User: The target is virulence-associated protein I, a bacterial protein, and the sequence here may be a single domain of it.

Target sequence: MSIPAGKNEMPAIHPGEILREEYLKPMGLSAHALAKALHVSPSRINEIVREQRGITADTALRLVRYFGGDAQSWLNMQTAYDLKMAEQDKQSINIIIPLSTDARNVEL

Starting minibinder, 77 residues: MDEAARKALGRFLDIFYAAGPEGLEVVHEHYYFLRQAENLEEYRDYLRELHEKRRDNPVADAAFREIIEEVEEALAQ

Predicted structure:
Amino acid sequence: MSIPAGKNEMPAIHPGEILREEYLKPMGLSAHALAKALHVSPSRINEIVREQRGITADTALRLVRYFGGDAQSWLNMQTAYDLKMAEQDKQSINIIIPLSTDARNVEL
Amino acid sequence: MDEAARKALGRFLDIFYAAGPEGLEVVHEHYYFLRQAENLEEYRDYLRELHEKRRDNPVADAAFREIIEEVEEALAQ
């Protein structure tokens, strides 16, 4: 039995990891070659695969045009990553006092 | 991980990332474990076990049924 138990903190999955490990590496495709194919700068693709830049809607549409698939899936990956990273740094959020503490009392 | 299992992992990602928040949680929790499967048969066995943990969630249940059907069809060839 090797399925992990749990609720332990899995690392956030950056879309660049997926692009690098599940597309570029298996296909032997370099970041430079992909950048040329997508008509974007090499720095955009390099930074994405190094997990230093997120995937925008523009990048997602170009990836889907080239590889197939669904642009919404790329954006869902990005949104999940952003939320996971933001949740790990709760100090800036925790200073916000919730409005809803007395929401039921306002109802009269 | 052989080529067939890697292809199935790609399909898993497509299906679950499209399934909304509940699909995202499945990917977040199990992606790295599923990558450890060496072949498609082991991958299917992992998927079946994960499916049992989530049968009561209609979104996850449907997504698991979809990928498991694809994997079983591939194994039959």
């Amino acid at each position: 039995m090797s399925i992990p138990a749990g609720k332990n903190e899995m690392p956030a999955i950056h879309p660049g990891e997926i692009l690098r490990e599940e597309y570029l590496k298996p296909m032997g495709l370099s970041a430079h070659a992909l950048a040329k194919a997508l008509h974007v700068s090499p720095s955009r693709i390099n930074e994405i695969v190094r997990e230093q830049r997120g995937i925008t809607a523009d990048t997602a549409l170009r990836l889907v045009r080239y590889f197939g698939g669904d642009a919404q899936s790329w954006l869902n990956m990005q949104t999940a990553y952003d939320l996971k990273m933001a949740e790990q740094d709760k100090q800036s959020i925790n200073i916000i006092i919730p409005l809803s503490t007395d929401a039921r009392n306002v109802e009269l | 991980m052989d080529e067939a299992a890697r292809k199935a992992l790609g399909r898993f990602l497509d299906i679950f990332y499209a399934a909304g928040p509940e699909g995202l949680e499945v990917v977040h929790e199990h992606y790295y474990f599923l990558r450890q499967a060496e072949n498609l048969e082991e991958y299917r066995d992992y998927l079946r076990e994960l499916h049992e943990k989530r049968r009561d969630n209609p979104v996850a249940d449907a997504a698991f049924r979809e990928i498991i059907e694809e994997v079983e069809e591939a194994l039959a060839q």

What does the site look like?

Advisor: The target's helices present hydrophobic Ile18, Met77 and Ala80, acidic Glu17, Glu21 and Glu22, and also Tyr23, Ser73, Asn76 and Lys84. Its loops add the N-terminal stretch from Met1 to Ile13, along with Gly69 and Asp70. All structures and outcomes here are computed predictions, with no measurements behind them. Each trial is compared with the parent, meaning the best design so far.

User: The first trial is R35K, in binder helix 2. The starting design has no reliable placement on the target, so Arg35 has no contacts to cite. Claim: the variant is a better binder than the parent. Agree or disagree?

Advisor: Disagree; it is predicted to bind worse. Lysine keeps the positive charge with fewer hydrogen-bond donors, but the variant cannot be placed reliably either, so contacts don't explain the decline.

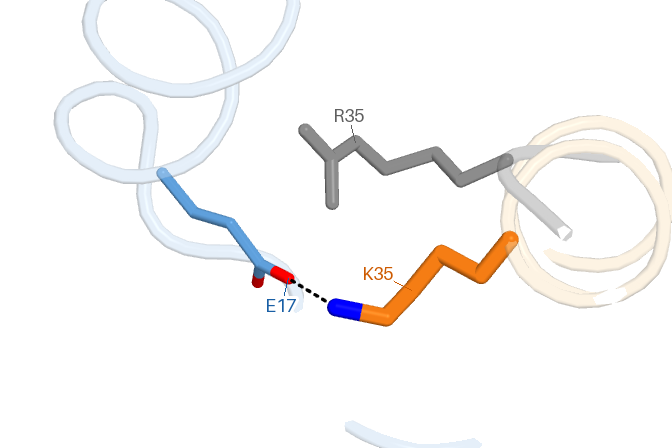
R35K near target Glu17, with the old binder laid onto the new pose; the old side chain is gray, the new one orange and target residues blue. The close-ups each come from a single predicted structure, whose polar contacts are dashed; the text goes by what most predictions agree on, which may be fewer bonds.

User: L9F enlarges Leu9 in binder helix 1, whose partners are equally uncertain. Is it an upgrade?

Advisor: No, a predicted downgrade. The binding mode remains unresolved. A rigid ring may fit less easily than leucine, though that is only a guess.

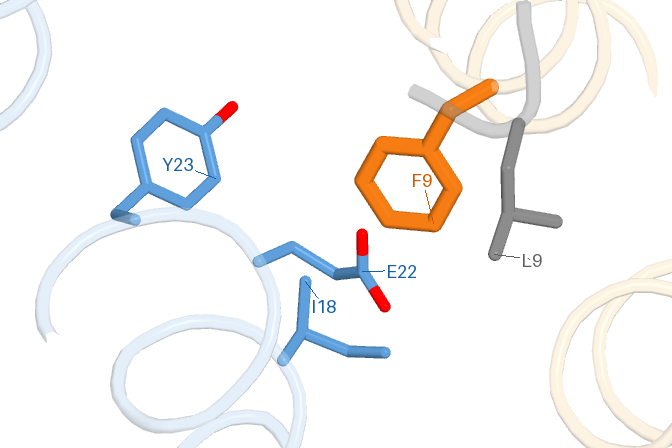
L9F with target Ile18, Glu22 and Tyr23.

User: Binder Ala18, also in helix 1, has no dependable contacts. How do you rate A18G?

Advisor: Harmful to predicted binding, most likely. There is still no clear interface to inspect. Glycine favors a helix much less than alanine does, so the cost could lie in the binder's own fold.

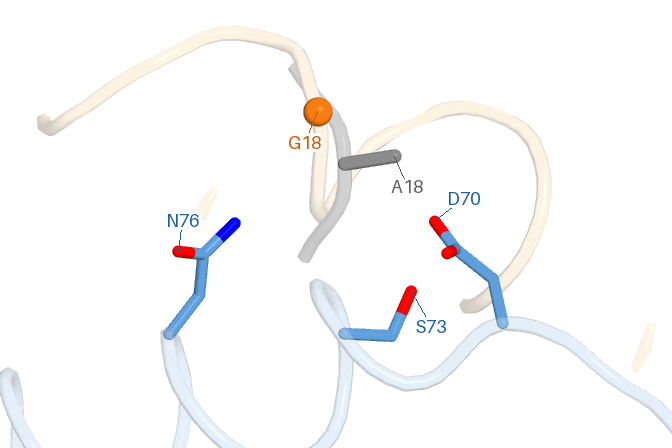
A18G with target Asp70, Ser73 and Asn76.

User: L24S replaces Leu24 in binder helix 2, again with no established partners. What happens to binding?

Advisor: Predicted binding increases, and this variant becomes the parent. The binder now takes a defined position, with its Ser24 just grazing target Ala80. Serine contributes so little contact that the likelier benefit is the removal of bulk: leucine may have kept helix 2 from settling against the target.

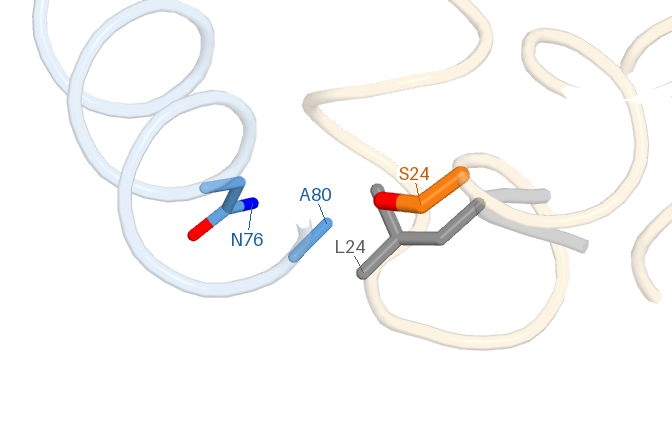
L24S with target Asn76 and Ala80.

User: In this parent, His28 of helix 2 rests against target Ile13, Ala80 and Lys84. Is the H28A variant predicted to be the better binder?

Advisor: No, predicted far worse, and the defined placement disappears. A methyl group probably cannot fill the space that the histidine ring occupies among those target residues.

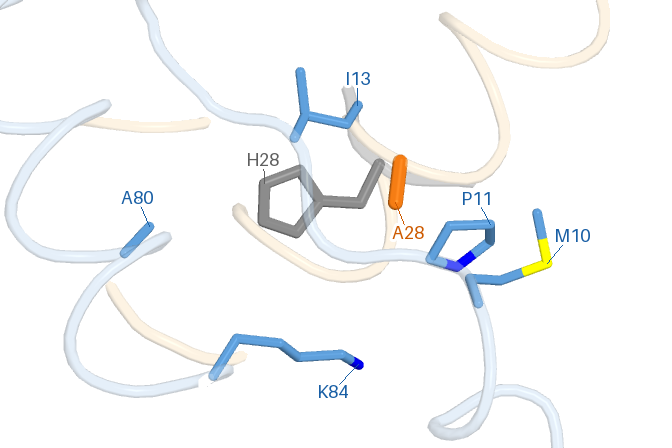
H28A with target Met10, Pro11, Ile13, Ala80 and Lys84.

User: S24T+H28N changes both the serine next to target Ala80 and that same histidine. What is your verdict: a help, a hindrance or neither?

Advisor: A large hindrance in the prediction, leaving no trustworthy interface. Threonine adds a branch where room may be scarce, while asparagine keeps some hydrogen bonding but lacks the ring. The mutations come together, so neither can be blamed alone.

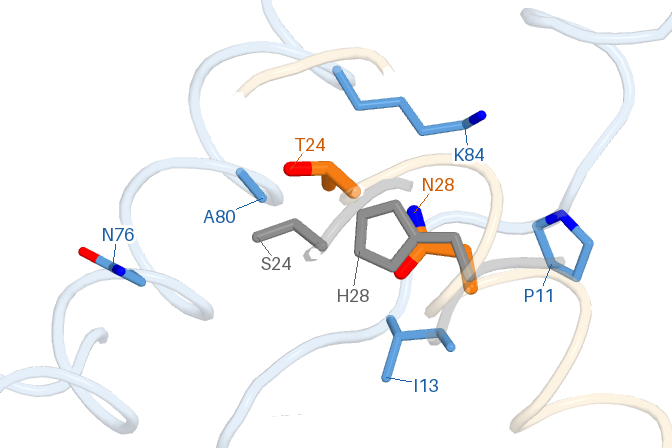
S24T+H28N with target Pro11, Ile13, Asn76, Ala80 and Lys84.

User: Glu29, in binder helix 2, lies against target Met10. Claim: the E29V variant binds better than the parent. Agree or disagree?

Advisor: Disagree; it is expected to bind far worse, and its position becomes uncertain. A hydrophobic residue might seem suited to methionine, but valine is short, branched near the backbone and a poorer helix former. Lost reach or a less stable helix could be responsible.

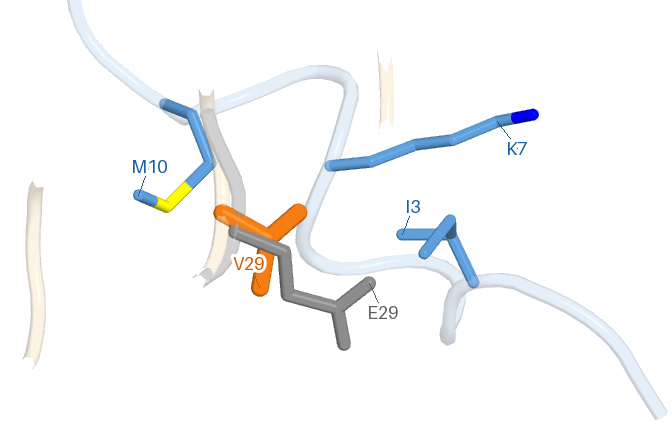
E29V with target Ile3, Lys7 and Met10.

User: Leu13, in binder helix 1, meets target Ile18. Is L13K an upgrade?

Advisor: No, a steep predicted downgrade, with no convincing docking. Leucine against isoleucine is a hydrophobic match. Lysine would bring a charge into that contact, and stripping water from it is probably costly.

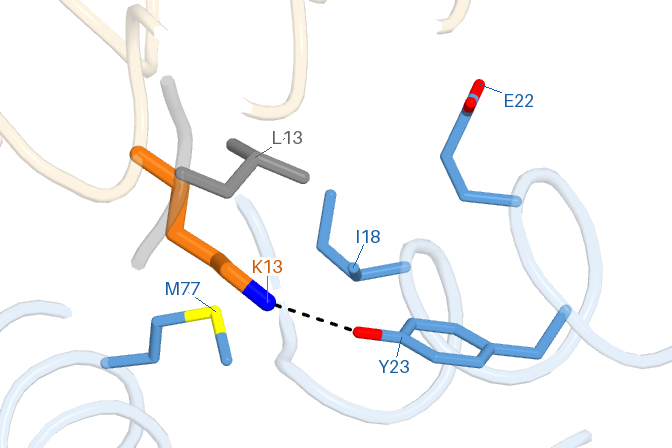
L13K with target Ile18, Glu22, Tyr23 and Met77.

User: Back to binder His28, among target Ile13, Ala80 and Lys84. Rate H28D.

Advisor: Very harmful, going by the prediction, and no new contacts can be trusted. Aspartate could in principle pair with target Lys84, but it is short and would put a charge beside hydrophobic residues. Alanine, asparagine and aspartate all lack the ring, which suggests that its shape matters, although the asparagine came with a second mutation.

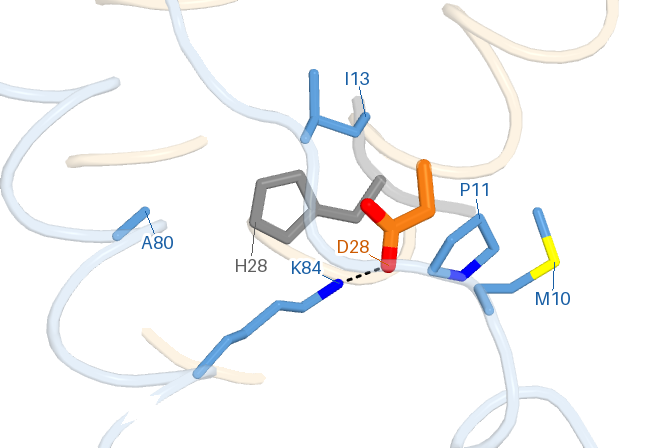
H28D with target Met10, Pro11, Ile13, Ala80 and Lys84.

User: Tyr17 in binder helix 1 leans on target Asn76 and Met77, with a backbone hydrogen bond to Asn76. Glu25 in helix 2 touches target Lys7 and forms a salt bridge with it. What happens with Y17E+E25Q?

Advisor: Predicted binding decreases sharply, and the binder has no settled position. One mutation swaps an aromatic surface for a charge, and the other removes the charge a salt bridge needs. Either could hurt, and this trial doesn't separate them.

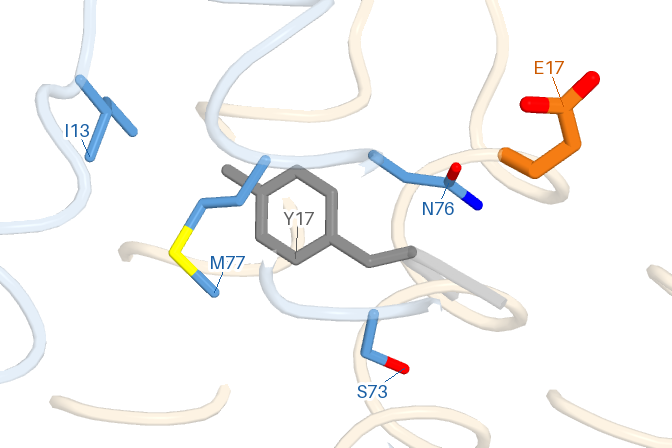
Y17E with target Ile13, Ser73, Asn76 and Met77, the variant laid onto the parent's pose.

User: Tyr32, in binder helix 2, contacts target Pro11, Ile13 and Glu17, and hydrogen-bonds to that glutamate. Is Y32N predicted to bind better?

Advisor: No, predicted much worse, without a dependable pose. Tyrosine covers nonpolar surface with its ring while delivering a hydroxyl to the carboxylate. Asparagine is probably too short and polar to do both jobs.

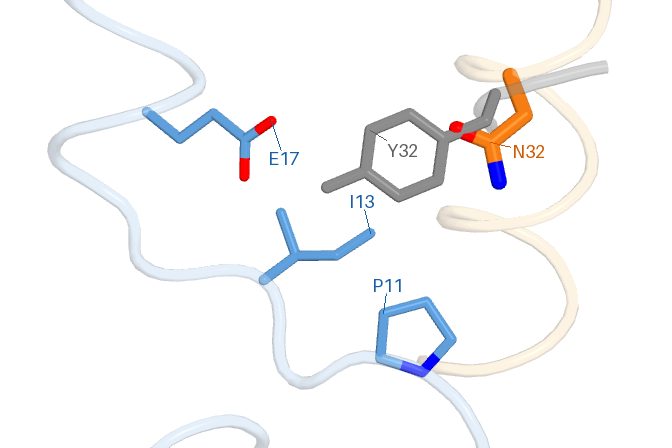
Y32N with target Pro11, Ile13 and Glu17, the variant overlaid on the parent's pose.

User: Y17Q changes only the binder tyrosine lying on target Asn76 and Met77. Help, hindrance or neither?

Advisor: A major hindrance to modelled binding, and the interface is no longer well defined. Glutamine is neutral, so a loss here doesn't require an added charge. The missing ring is the likelier cause.

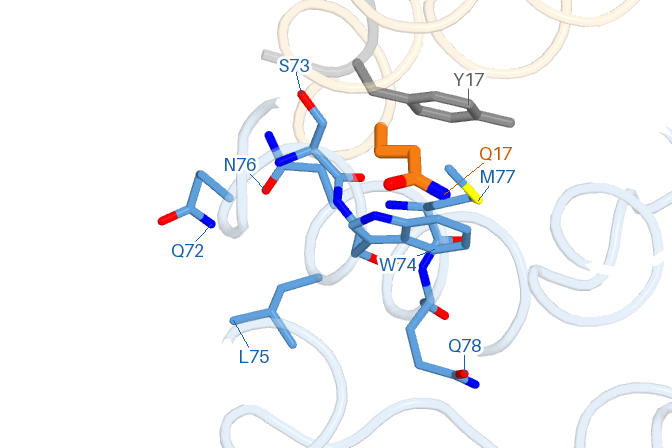
Y17Q with the target stretch from Gln72 to Gln78, the variant laid onto the parent's pose.

User: Tyr31, in binder helix 2, sits against target Ile13, Ile18 and Glu22, with a hydrogen bond to Glu22. Claim: Y31F binds better than the parent. Agree or disagree?

Advisor: Disagree; it is computed to bind far worse, with no secure placement. Phenylalanine keeps the ring and loses only the hydroxyl. That points to the hydrogen bond with target Glu22 as important, perhaps because it fixes the ring where hydrophobic surface meets acidic surface.

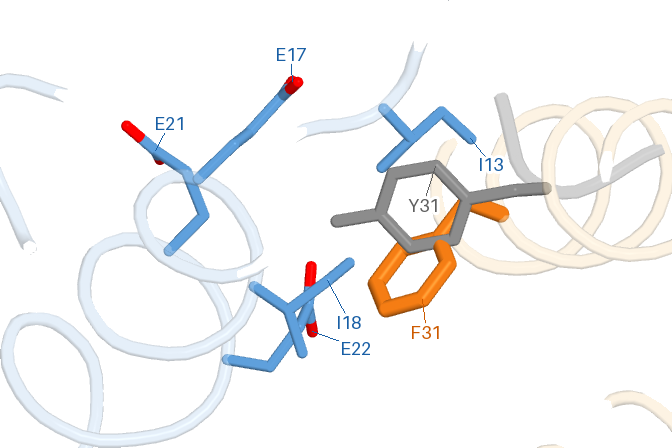
Y31F with target Ile13, Glu17, Ile18, Glu21 and Glu22, the variant overlaid on the parent's pose.

User: Y17V puts a small hydrophobic residue in place of the binder ring on target Asn76 and Met77. Is it an upgrade?

Advisor: No, a large predicted downgrade, with contacts too uncertain to describe. Valine could suit methionine chemically, but it probably lacks the reach, and its branching is unfavorable in a helix.

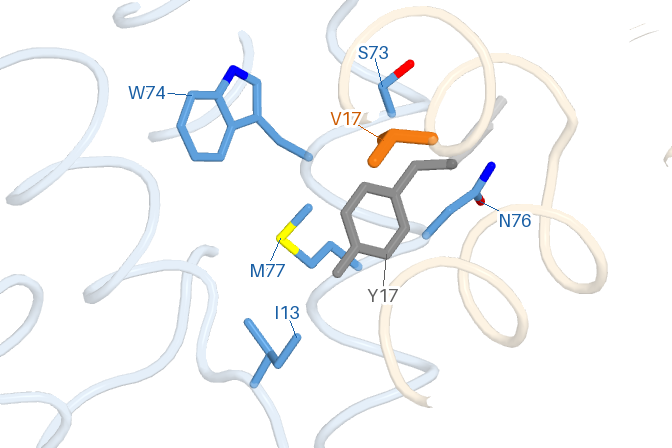
Y17V with target Ile13, Ser73, Trp74, Asn76 and Met77.

User: Rate Y17L, which offers those same target residues a longer hydrophobic side chain than valine.

Advisor: Most likely very harmful, as the prediction again gives no firm binding mode. Leucine forms helices well, so helix stability alone is an unlikely explanation. Glutamate, glutamine, valine and leucine variants all fare badly, suggesting that this position needs tyrosine's long, flat side chain. The parent still carries only L24S.

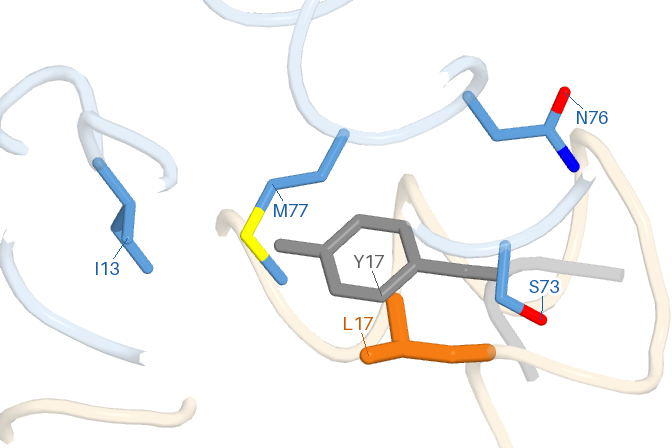
Y17L with target Ile13, Ser73, Asn76 and Met77.

User: In binder helix 2, His30 has no consistent target contact, while Arg35 forms a salt bridge with target Glu22. What happens with H30Y+R35I?

Advisor: Predicted binding increases, and both mutations join the parent. Binder Tyr30 rests on target Gly6, while Ile35 only brushes target Glu22, giving up the salt bridge.

The surrounding contacts shift too. Binder Glu25 gains a salt bridge to target Lys84. Binder His28 gains a hydrogen bond to the backbone of target Met10 but leaves Ile13 and Ala80, and binder Glu29 comes off Met10. The new ring may help engage the target's N-terminal loop, but neither mutation is tested alone, so the credit belongs to the pair.

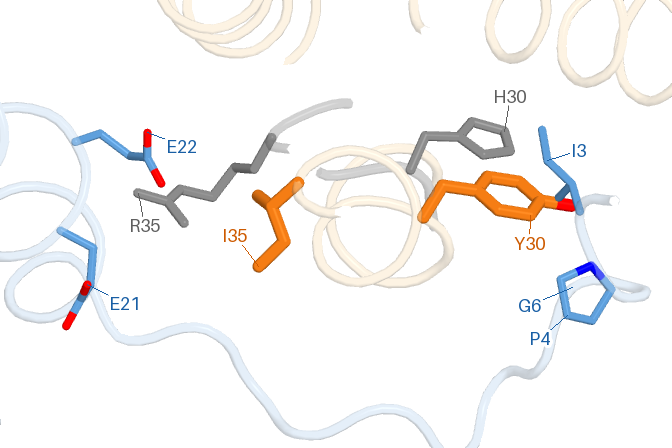
H30Y+R35I with target Ile3, Pro4, Gly6, Glu21 and Glu22.

User: Gly10, in binder helix 1, makes no lasting contact with the target. Is the G10R variant predicted to be the better binder?

Advisor: Yes, predicted far better, and it becomes the parent. Binder Arg10 lies along target Glu22 and Tyr23 and hydrogen-bonds to the Glu22 backbone. Further along the helix, binder Asp14 now touches target Gly69 and hydrogen-bonds to the Asp70 backbone, and binder Ala18 gains a backbone hydrogen bond to target Ser73.

Arginine probably spans a gap that glycine leaves open, bringing positive charge to an acidic region. Replacing glycine may also steady helix 1, which would fit the new contacts along its length.

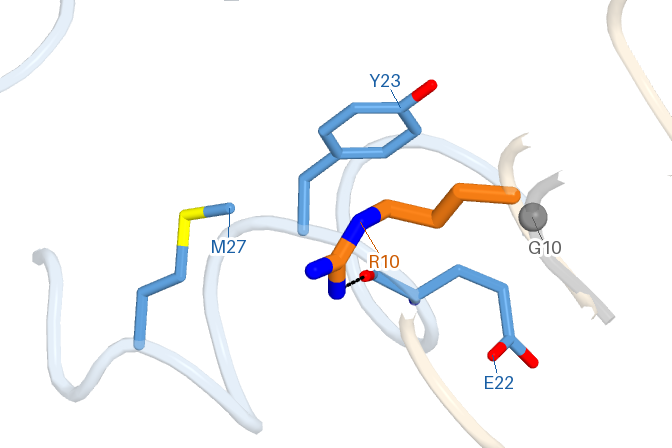
G10R with target Glu22, Tyr23 and Met27.

User: Leu50, in binder helix 3, touches target Ile3. What is your verdict on L50M?

Advisor: Neither help nor hindrance, really: predicted binding is about the same, and the parent stays. Binder Met50 keeps the contact with target Ile3, and binder Tyr46 now joins it. Either hydrophobic side chain seems adequate here.

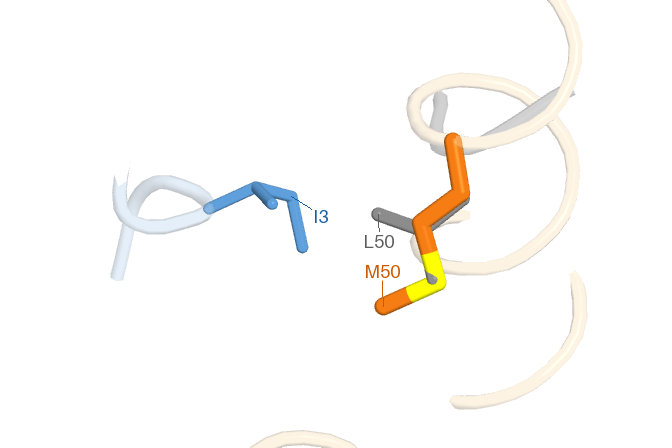
L50M with target Ile3.

User: The neighboring binder residue, Glu49, also lies against target Ile3. Claim: E49I binds better than the parent. Agree or disagree?

Advisor: Disagree; it is predicted to be about equal, so it isn't kept. Binder Ile49 makes no persistent target contact, and binder Leu50 also loses target Ile3. That both contacts can go at no evident cost suggests that this part of helix 3 contributes little.

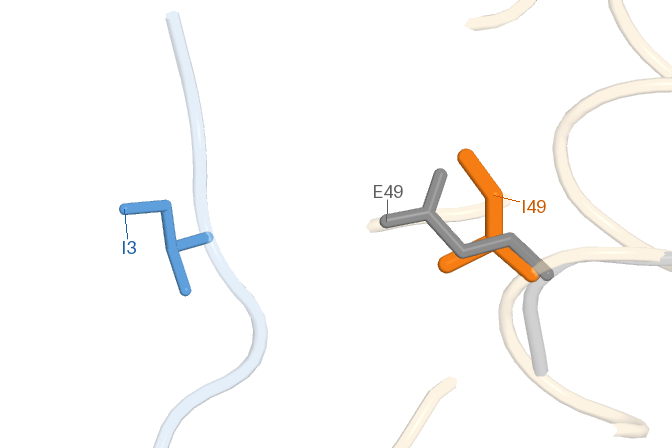
E49I with target Ile3.

User: Which design comes out best overall?

Advisor: The one carrying G10R+L24S+H30Y+R35I. It is predicted to bind far better than the start, with a confidently modelled interface.

Final sequence: MDEAARKALRRFLDIFYAAGPEGSEVVHEYYYFLIQAENLEEYRDYLRELHEKRRDNPVADAAFREIIEEVEEALAQ

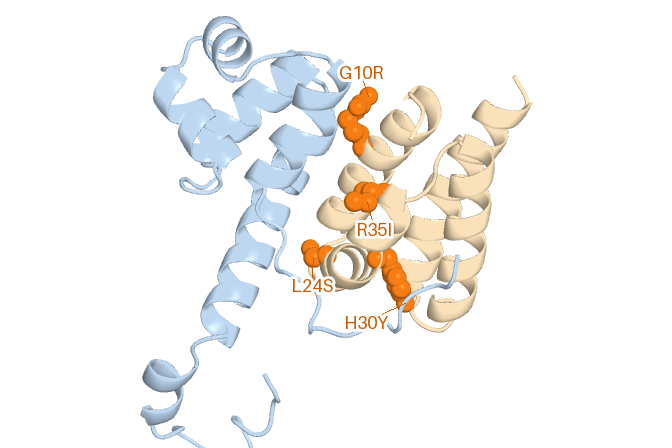
The whole final complex, with the target pale blue, the binder pale orange and the side chains that differ from the start as orange spheres.

User: What does this target want from a binder?

Advisor: The predictions favor an interface carried by binder helices 1 and 2, with hydrophobic contacts bordered by hydrogen bonds. On helix 1, they favor Arg10 reaching target Glu22 and Tyr23, nonpolar Leu13 on target Ile18, and the Tyr17 ring across target Ser73, Asn76 and Met77.

On helix 2, they favor a small residue at position 24 and the His28 ring, which ends up against target Asn8, Met10 and Lys84. Binder Tyr31 and Tyr32 both cover target Ile13 while hydrogen-bonding to target Glu22 and Glu17, respectively. Binder Tyr30, which contacts target Ile3 in the final design, is supported only together with Ile35. Positions 49 and 50 on helix 3 appear more tolerant.

The predictions disfavor a charge at binder position 13, valine in place of Glu29, a return to leucine at 24, and glycine at 10 or 18. They also argue strongly against giving up the rings at 17, 28 and 32, or even just the hydroxyl of Tyr31.